Q: The target is a carboxymuconolactone decarboxylase family protein from Actinomycetes.

Target sequence: MPDSPVLRPLPPDALDEEQLALYEAILGGRTAMTAHTALTDETGALRGPFDPVLRTPAVGEAIQQLGLALRHQTSLSPRVTETVVLTTAVHYGAEFEWYAHAAIVRSQQLFDEPELGRIRAGEPPADPELATAWRTAHAILAGTRLPVEISDAAVETWGERGLVEITALVGHYSHLALLMLALGIEPPE

Starting minibinder sequence: MDVLGSDEEEFNKFLKEYEKLSLEELIEKMKEVIKEAKENPSLEQLNKLAAIWHLADTAMYYQGEEQTPEFIKTAYEAYDVFLETKEKLRQ

Modelled complex:
Amino acid sequence: MPDSPVLRPLPPDALDEEQLALYEAILGGRTAMTAHTALTDETGALRGPFDPVLRTPAVGEAIQQLGLALRHQTSLSPRVTETVVLTTAVHYGAEFEWYAHAAIVRSQQLFDEPELGRIRAGEPPADPELATAWRTAHAILAGTRLPVEISDAAVETWGERGLVEITALVGHYSHLALLMLALGIEPPE
Amino acid sequence: MDVLGSDEEEFNKFLKEYEKLSLEELIEKMKEVIKEAKENPSLEQLNKLAAIWHLADTAMYYQGEEQTPEFIKTAYEAYDVFLETKEKLRQ
Repeated sequence: MPDSPVLRPLPPDALDEEQLALYEAILGGRTAMTAHTALTDETGALRGPFDPVLRTPAVGEAIQQLGLALRHQTSLSPRVTETVVLTTAVHYGAEFEWYAHAAIVRSQQLFDEPELGRIRAGEPPADPELATAWRTAHAILAGTRLPVEISDAAVETWGERGLVEITALVGHYSHLALLMLALGIEPPE
Repeated sequence: MDVLGSDEEEFNKFLKEYEKLSLEELIEKMKEVIKEAKENPSLEQLNKLAAIWHLADTAMYYQGEEQTPEFIKTAYEAYDVFLETKEKLRQ
């Protein structure tokens, strides 16, 4: 069962000017996500990885900007993006990350429950493109030089640009997963 | 403290107005509101910025269609000007 988080959440009335600016950038930058999950608790404090980064606003701003770029400025489809993110979440056992991104998949009908179930179980999706994305993310998470068959398939499917973007997705969501695990951040409920 | 805008009723009014726009029309509306907000920061312009950014964010995030470089650049400018306007009104 979850223990209390390592850090007490910061409600917005406790924030200084620099922290408040980051708080507003985070919520403003994720308006679409709030349609599917509450980004704040009853005190207005940010949920998930967003509350911890308020304690380091300059670094938090860089993390926020990377997240926006990965959401809006890649060549990858939302289906591929969420497959990579969910694969990363399963790798770390990052329950908040799974919770938030499974909600996106469901609300936008990116792929069905059997596909979600396969990824949750650590198995490749049935859809060929999603399976390639899953294998690519899995290989990156292994932390070694990519097998040539993996890198060739990724380049053939998404180009060199897409391969690099997938590595960035894996890296970014690995960072967020480790942050939430280290600080004991769990899904609401 | 209101992250999306300073008046929920006003934000929803502009959202309903702007959600009817095509993507091409939305680009032009974003440019219009960005210009107005830079020239005359106000609570009304803040709520307009919040509404157009919400629609652009939704389109970029959930849309299965390709987004043009012009759309993305304009949307990010709207986001930046929204934050700038919010800061100006706090002072």

A: All structures and binding effects discussed here are computed predictions, not measurements.

Q: What does the binder mutation Lys86Glu do? The lysine, in helix 4, rests against target Glu24.

A: It is predicted to weaken binding, so the starting design remains the incumbent, the best so far. No reliable bound arrangement emerges. Repulsion between the new glutamate and Glu24 is a likely cause.

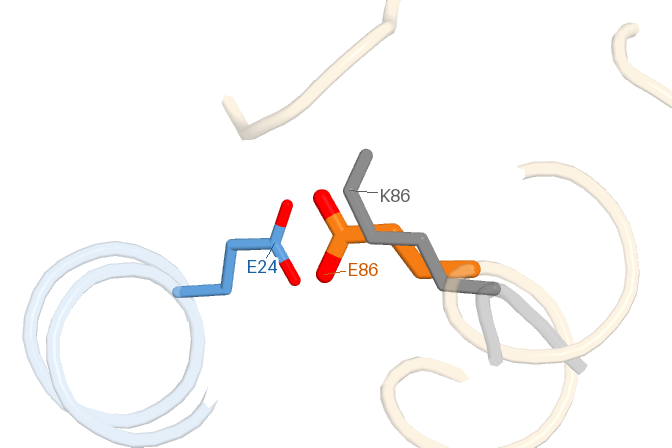
Lys86Glu beside target Glu24, with the old side chain gray, the new one orange and the target blue. Here and below, any dashes link polar atoms that lie close in one sampled model; a bond that most other predictions lack is treated as absent in the text.

Q: Binder Val3, in helix 1, touches target Tyr23 and Leu27. What about Val3Ile?

A: The predicted effect is neutral, and the incumbent stays. Isoleucine only grazes Leu27. Binder Leu83 gains contact with target Glu24, while binder His54 stops packing against target Thr31.

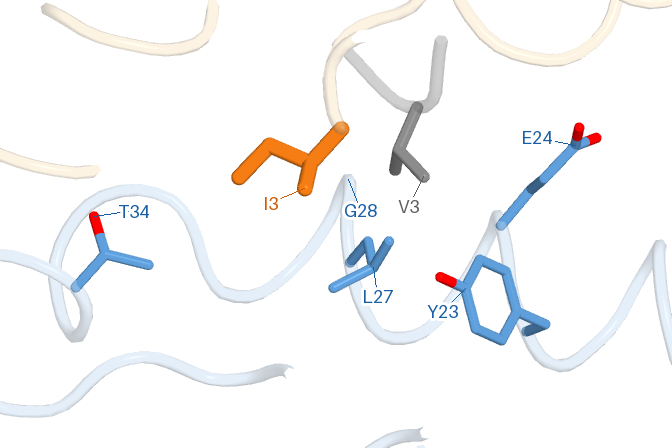
Val3Ile with target Tyr23, Glu24 and Leu27.

Q: And Lys86Gln, replacing that lysine against target Glu24 with an uncharged residue?

A: It is predicted to be tolerated, without displacing the incumbent. Glutamine still lies against Glu24, suggesting that a positive charge is optional here. Elsewhere, binder Tyr61 and Leu83 gain contacts and binder Tyr76 loses some.

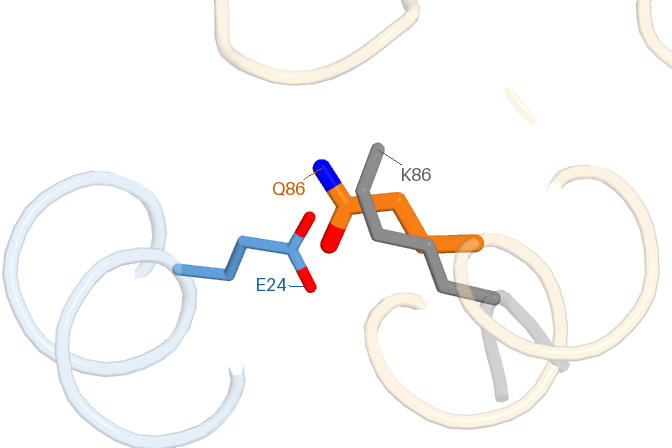
Lys86Gln next to target Glu24.

Q: Binder Gly64 sits in a loop with no lasting target contact. How does Gly64Lys fare?

A: It is predicted to strengthen binding greatly, and this design becomes the incumbent. The lysine hydrogen-bonds to the backbone of target Arg71 and Thr74, and to the Thr74 side chain. Its length probably lets the amine reach oxygens that glycine cannot. Binder His54, Asp57 and Tyr61 also gain contacts, though binder Tyr76 loses its hydrogen bond to target Gln73.

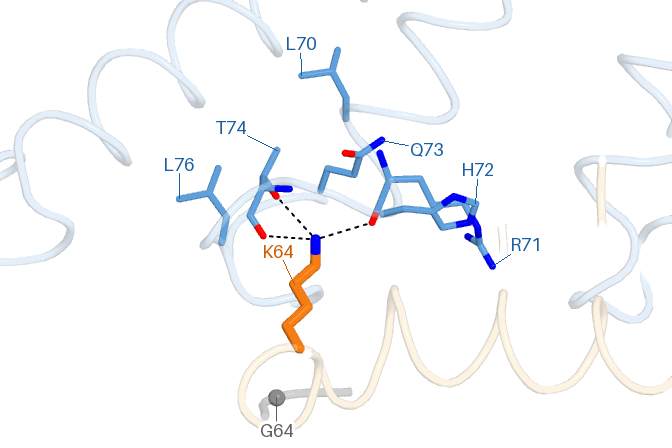
Gly64Lys with target Arg71, Thr74 and Leu76, the old binder overlaid on the new pose.

Q: Binder Trp53, in helix 3, hydrogen-bonds to the backbone of target Gly28 and lies against Gly29 and His72. What happens with Trp53Thr?

A: The calculation strongly disfavors it, and tryptophan stays. The binder cannot be placed with confidence. Target glycines leave backbone exposed for a broad ring to cover, and threonine is probably too small to span that surface.

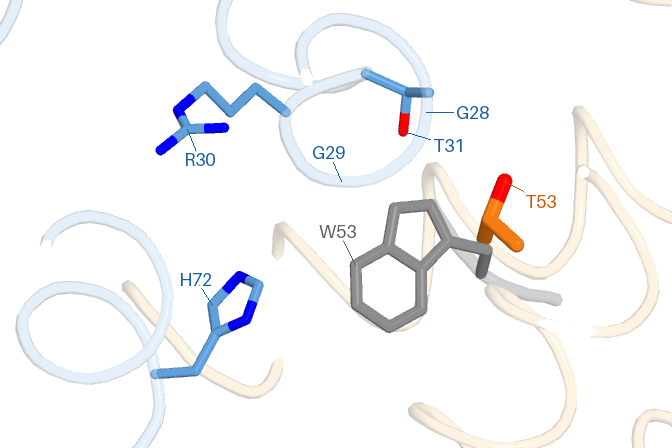
Trp53Thr with target Gly28, Gly29 and His72.

Q: What about Tyr61Trp? This binder tyrosine, in helix 3, touches target Arg71, Pro78 and Thr81 and hydrogen-bonds to Glu82.

A: That design is predicted to bind worse and is set aside. Tryptophan touches the same residues but lacks the hydrogen bond to Glu82. The tyrosine hydroxyl seems to suit that carboxylate better than extra ring surface does, even though binder Tyr76 gains a hydrogen bond to the backbone of target Leu68.

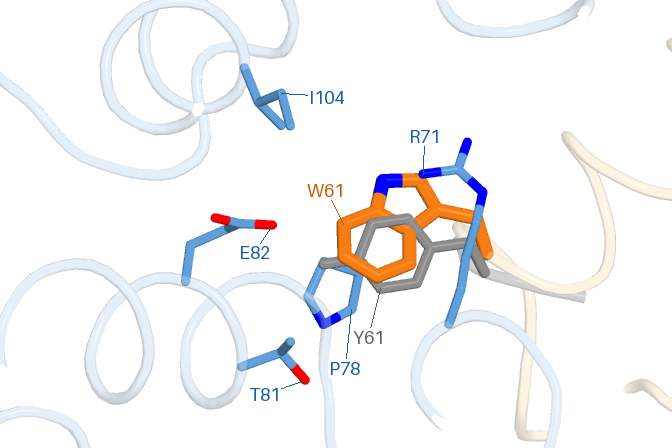
Tyr61Trp among target Arg71, Pro78, Thr81 and Glu82.

Q: The incumbent's Lys64 hydrogen-bonds to target Arg71 and Thr74. What does Lys64Thr do?

A: The predicted effect is strongly negative, so lysine is kept. Threonine makes no stable target contact, and contacts along binder helix 3 rearrange, with Tyr61 leaving target Pro78. Polarity alone appears insufficient: like glycine, threonine lacks lysine's reach and charge.

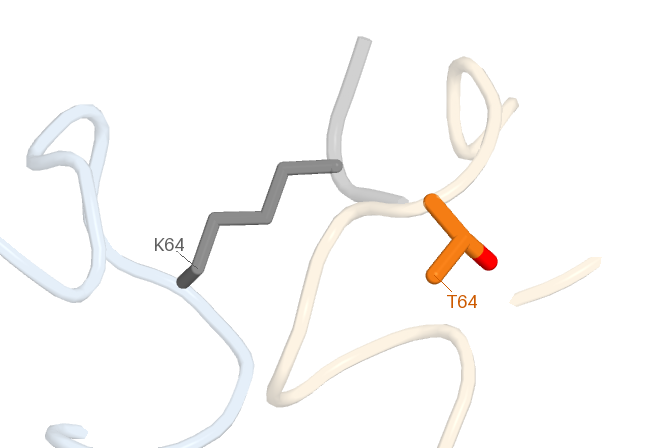
Lys64Thr, with the old binder overlaid on the new pose.

Q: In the incumbent, Val3 rests on target Leu27. And if the mutation is Val3Gln?

A: Predicted binding is essentially unchanged, and valine remains. Glutamine finds no regular partner on the target, which suggests that the Leu27 contact contributes little.

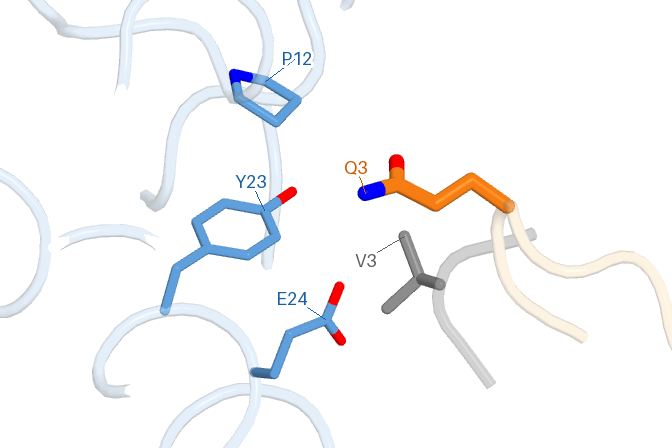
Val3Gln with target Pro12, Tyr23 and Glu24, the old binder superimposed on the new pose.

Q: Trp53His changes the binder ring that meets target Gly28, Gly29 and His72. How does that compare?

A: It is predicted to be very damaging, and the incumbent stands. Histidine keeps the hydrogen bond to Gly28 and the contact with Gly29 but loses His72, while binder Ile72 parts from target Gln73. Taken with the threonine result, this suggests that the position needs a ring large enough to bridge the glycines and His72.

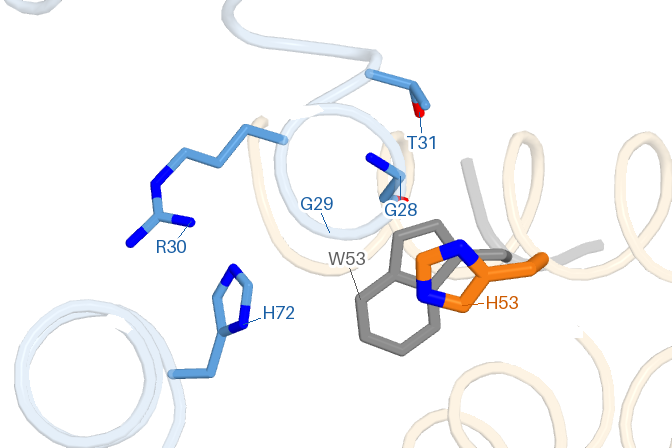
Trp53His with target Gly28, Gly29 and His72.

Q: Binder Tyr79, in helix 4, hydrogen-bonds to the backbone of target Ala25 and nestles against Ala25, Gly29 and Leu68. What of Tyr79His?

A: The calculation disfavors it, so tyrosine stays. Histidine touches only target Gly28, and binder Asp57 loses its hydrogen bond to the backbone of target Ala32. The shorter, more polar ring probably cannot reach Ala25 or cover Leu68 as tyrosine does.

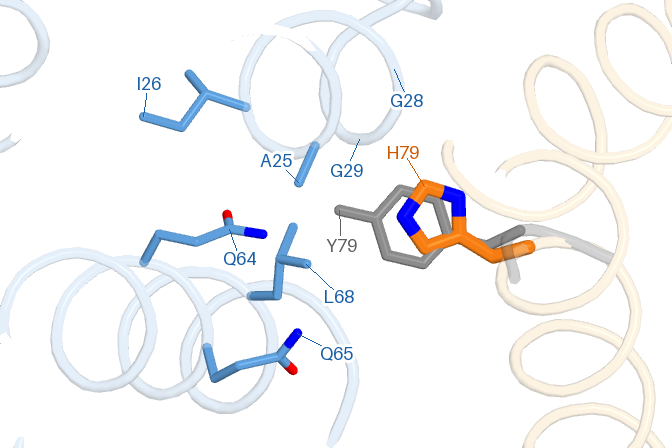
Tyr79His with target Ala25, Gly28, Gly29 and Leu68.

Q: And Tyr79Val, at the same spot by target Ala25 and Leu68?

A: This design is predicted to bind far worse and is dropped. It gives no dependable pose from which to read contacts. Valine has neither a ring nor a hydrogen-bonding side chain, which may explain why it costs more than histidine.

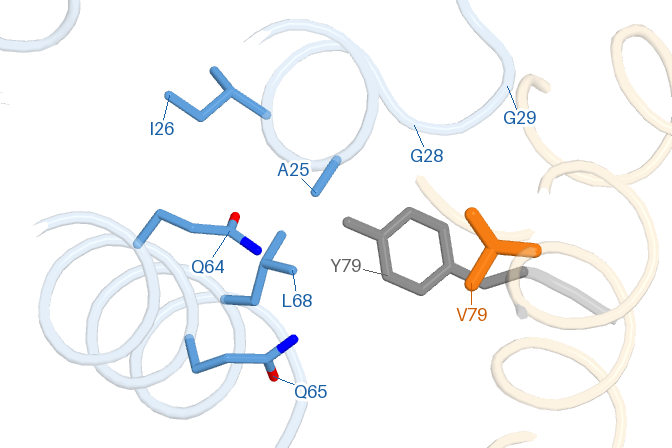
Tyr79Val with target Ala25, Gly29 and Leu68.

Q: Binder Arg90, in a loop, touches target Leu20 and forms a salt bridge with Glu24. What follows from Arg90Val?

A: It is predicted to be tolerated, with no gain, so arginine remains. Valine has no persistent target contact, and binder His54 and Asp57 lose hydrogen bonds to the target backbone. A salt bridge so near the chain's end may be too mobile and exposed to add much.

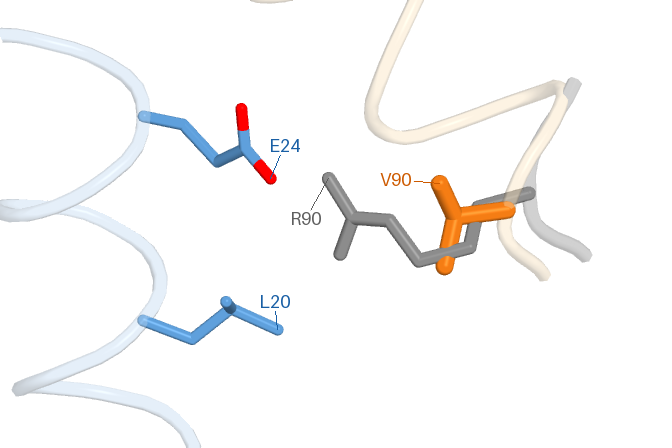
Arg90Val with target Leu20 and Glu24.

Q: What does Val3Asn do to the binder, given the valine's contact with target Leu27?

A: The calculation is indifferent, and the incumbent holds. Asparagine does not engage the target steadily. With isoleucine and glutamine also neutral, this position looks peripheral.

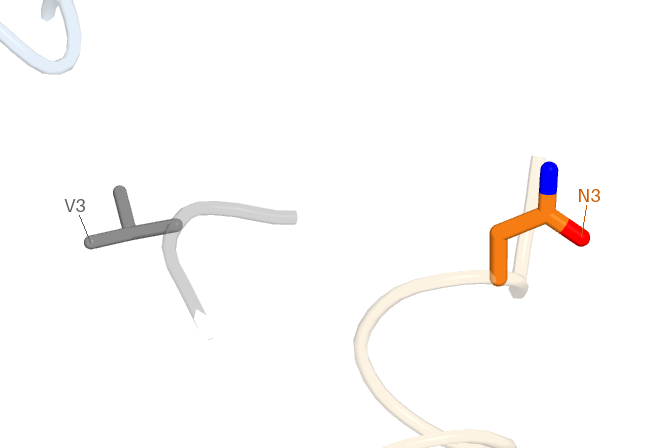
Val3Asn, with the old binder superimposed on the new pose.

Q: Binder Met60, in helix 3, leans on target His72. How does Met60Glu come out?

A: It is predicted to weaken binding sharply, so methionine is retained. Glutamate hardly reaches His72, the binder shifts, and its His54 and Tyr61 lose contacts. The likely problem is placing a carboxylate, which is costly to strip of water, where a nonpolar chain covers the histidine.

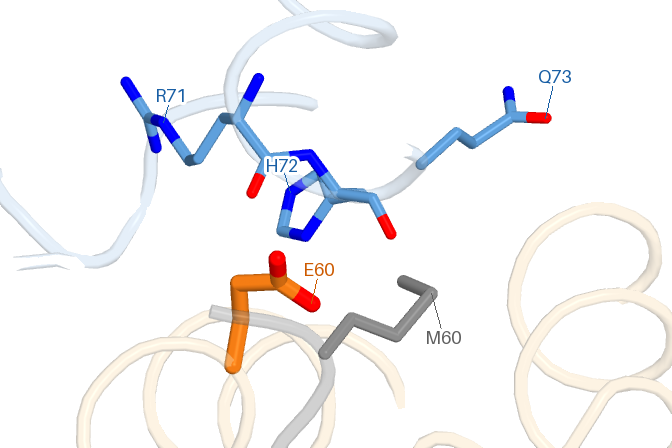
Met60Glu with target Arg71, His72 and Gln73.

Q: Binder Asp57, also in helix 3, forms a salt bridge with target Arg71 and hydrogen-bonds to His72 and the Ala32 backbone. What about Asp57Met?

A: The predicted effect is large and negative, and aspartate stays. No trustworthy pose results. Methionine can replace neither the charge pairing nor those hydrogen bonds, which plausibly accounts for the loss.

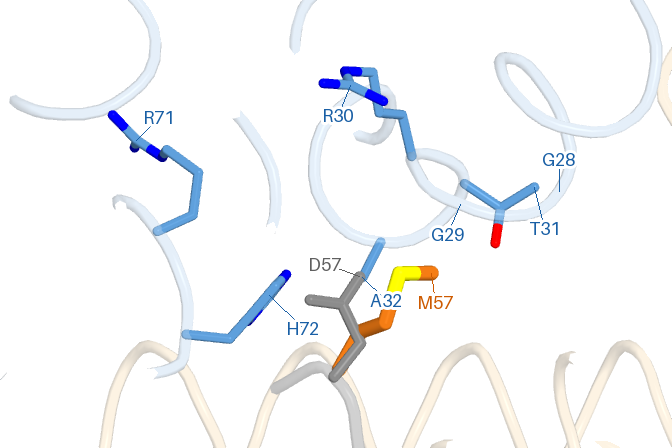
Asp57Met with target Ala32, Arg71 and His72.

Q: Lys86Gly removes the binder side chain that lies against target Glu24. What is the result?

A: Binding is predicted to be about the same, leaving the incumbent in place. Glycine makes no lasting contact, while binder Arg90 settles against Glu24. Since glutamine is also tolerated, glutamate's penalty probably comes from its negative charge.

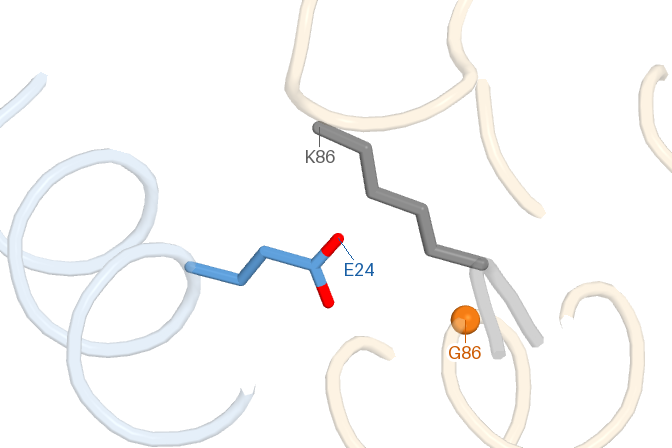
Lys86Gly beside target Glu24.

Q: Binder Thr58, in helix 3, just brushes target Ala32. What does Thr58Glu do?

A: It is predicted to be advantageous, and it joins Gly64Lys in a new incumbent. Glutamate only skims target Arg71, and binder His54 and Asp57 lose hydrogen bonds to the backbone of target Thr31 and Ala32, respectively. The contacts do not explain the gain, although attraction to the positive Arg71 is a possibility.

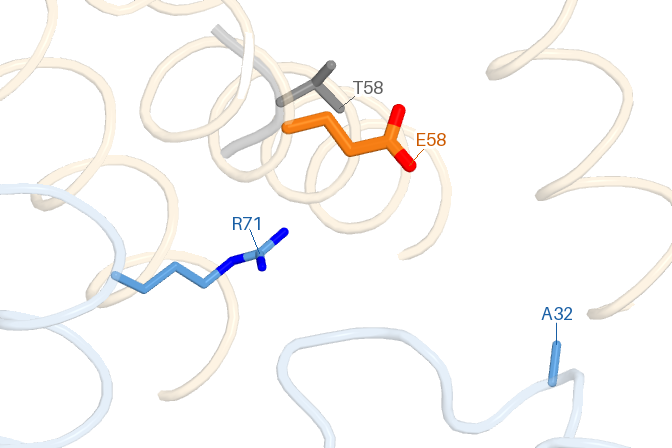
Thr58Glu with target Ala32 and Arg71.

Q: Binder Leu46, in helix 3, has no consistent target contact. How does Leu46Val fare?

A: The predicted effect is negligible, so leucine is kept. Valine likewise stays clear of the target, and a new contact between binder Phe82 and target Gly28 brings no evident benefit.

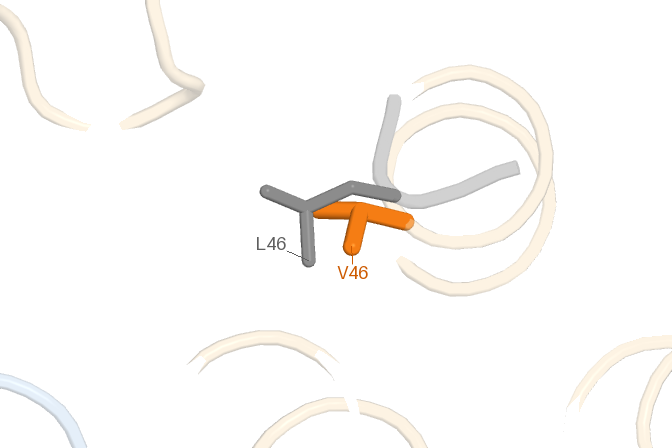
A close-up of Leu46Val in the binder.

Q: Which design is best overall?

A: Gly64Lys/Thr58Glu, which is predicted to bind far better than the starting design and has a confidently modelled interface.

Its sequence is: MDVLGSDEEEFNKFLKEYEKLSLEELIEKMKEVIKEAKENPSLEQLNKLAAIWHLADEAMYYQKEEQTPEFIKTAYEAYDVFLETKEKLRQ

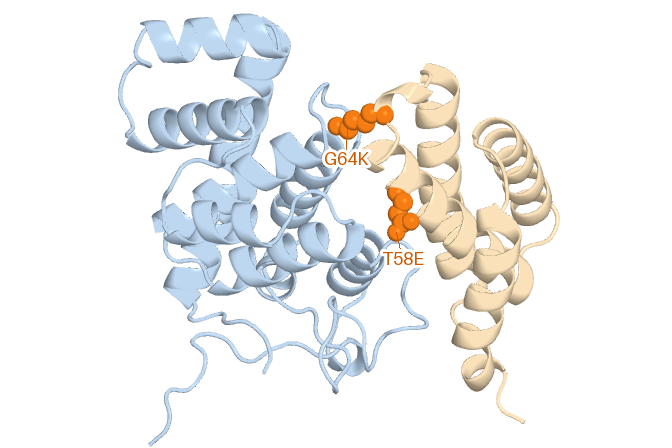
The whole final complex, with the target pale blue, the binder pale orange and the Gly64Lys/Thr58Glu side chains as orange spheres.

Q: What does this target want from a binder?

A: The predictions favor an interface built around target Arg71 and His72. On the binder, that means aspartate at 57 to pair with both, nonpolar methionine at 60 against His72, and tryptophan at 53 spanning from His72 to the target's Gly28 backbone. Tyrosines suit binder positions 61 and 79, combining ring packing with hydrogen bonds to target Glu82 and Ala25, respectively. A long, positive lysine at binder position 64 reaches the target loop around Thr74, and glutamate is favored at binder position 58 for less certain reasons.

The calculations argue against smaller side chains at binder positions 53, 64 and 79, tryptophan at 61, methionine at 57, and negative charge at 60 or 86. Binder positions 3, 46 and 90 accept the substitutions tried with little predicted effect, even where a salt bridge disappears, so a visible contact is not necessarily an important one.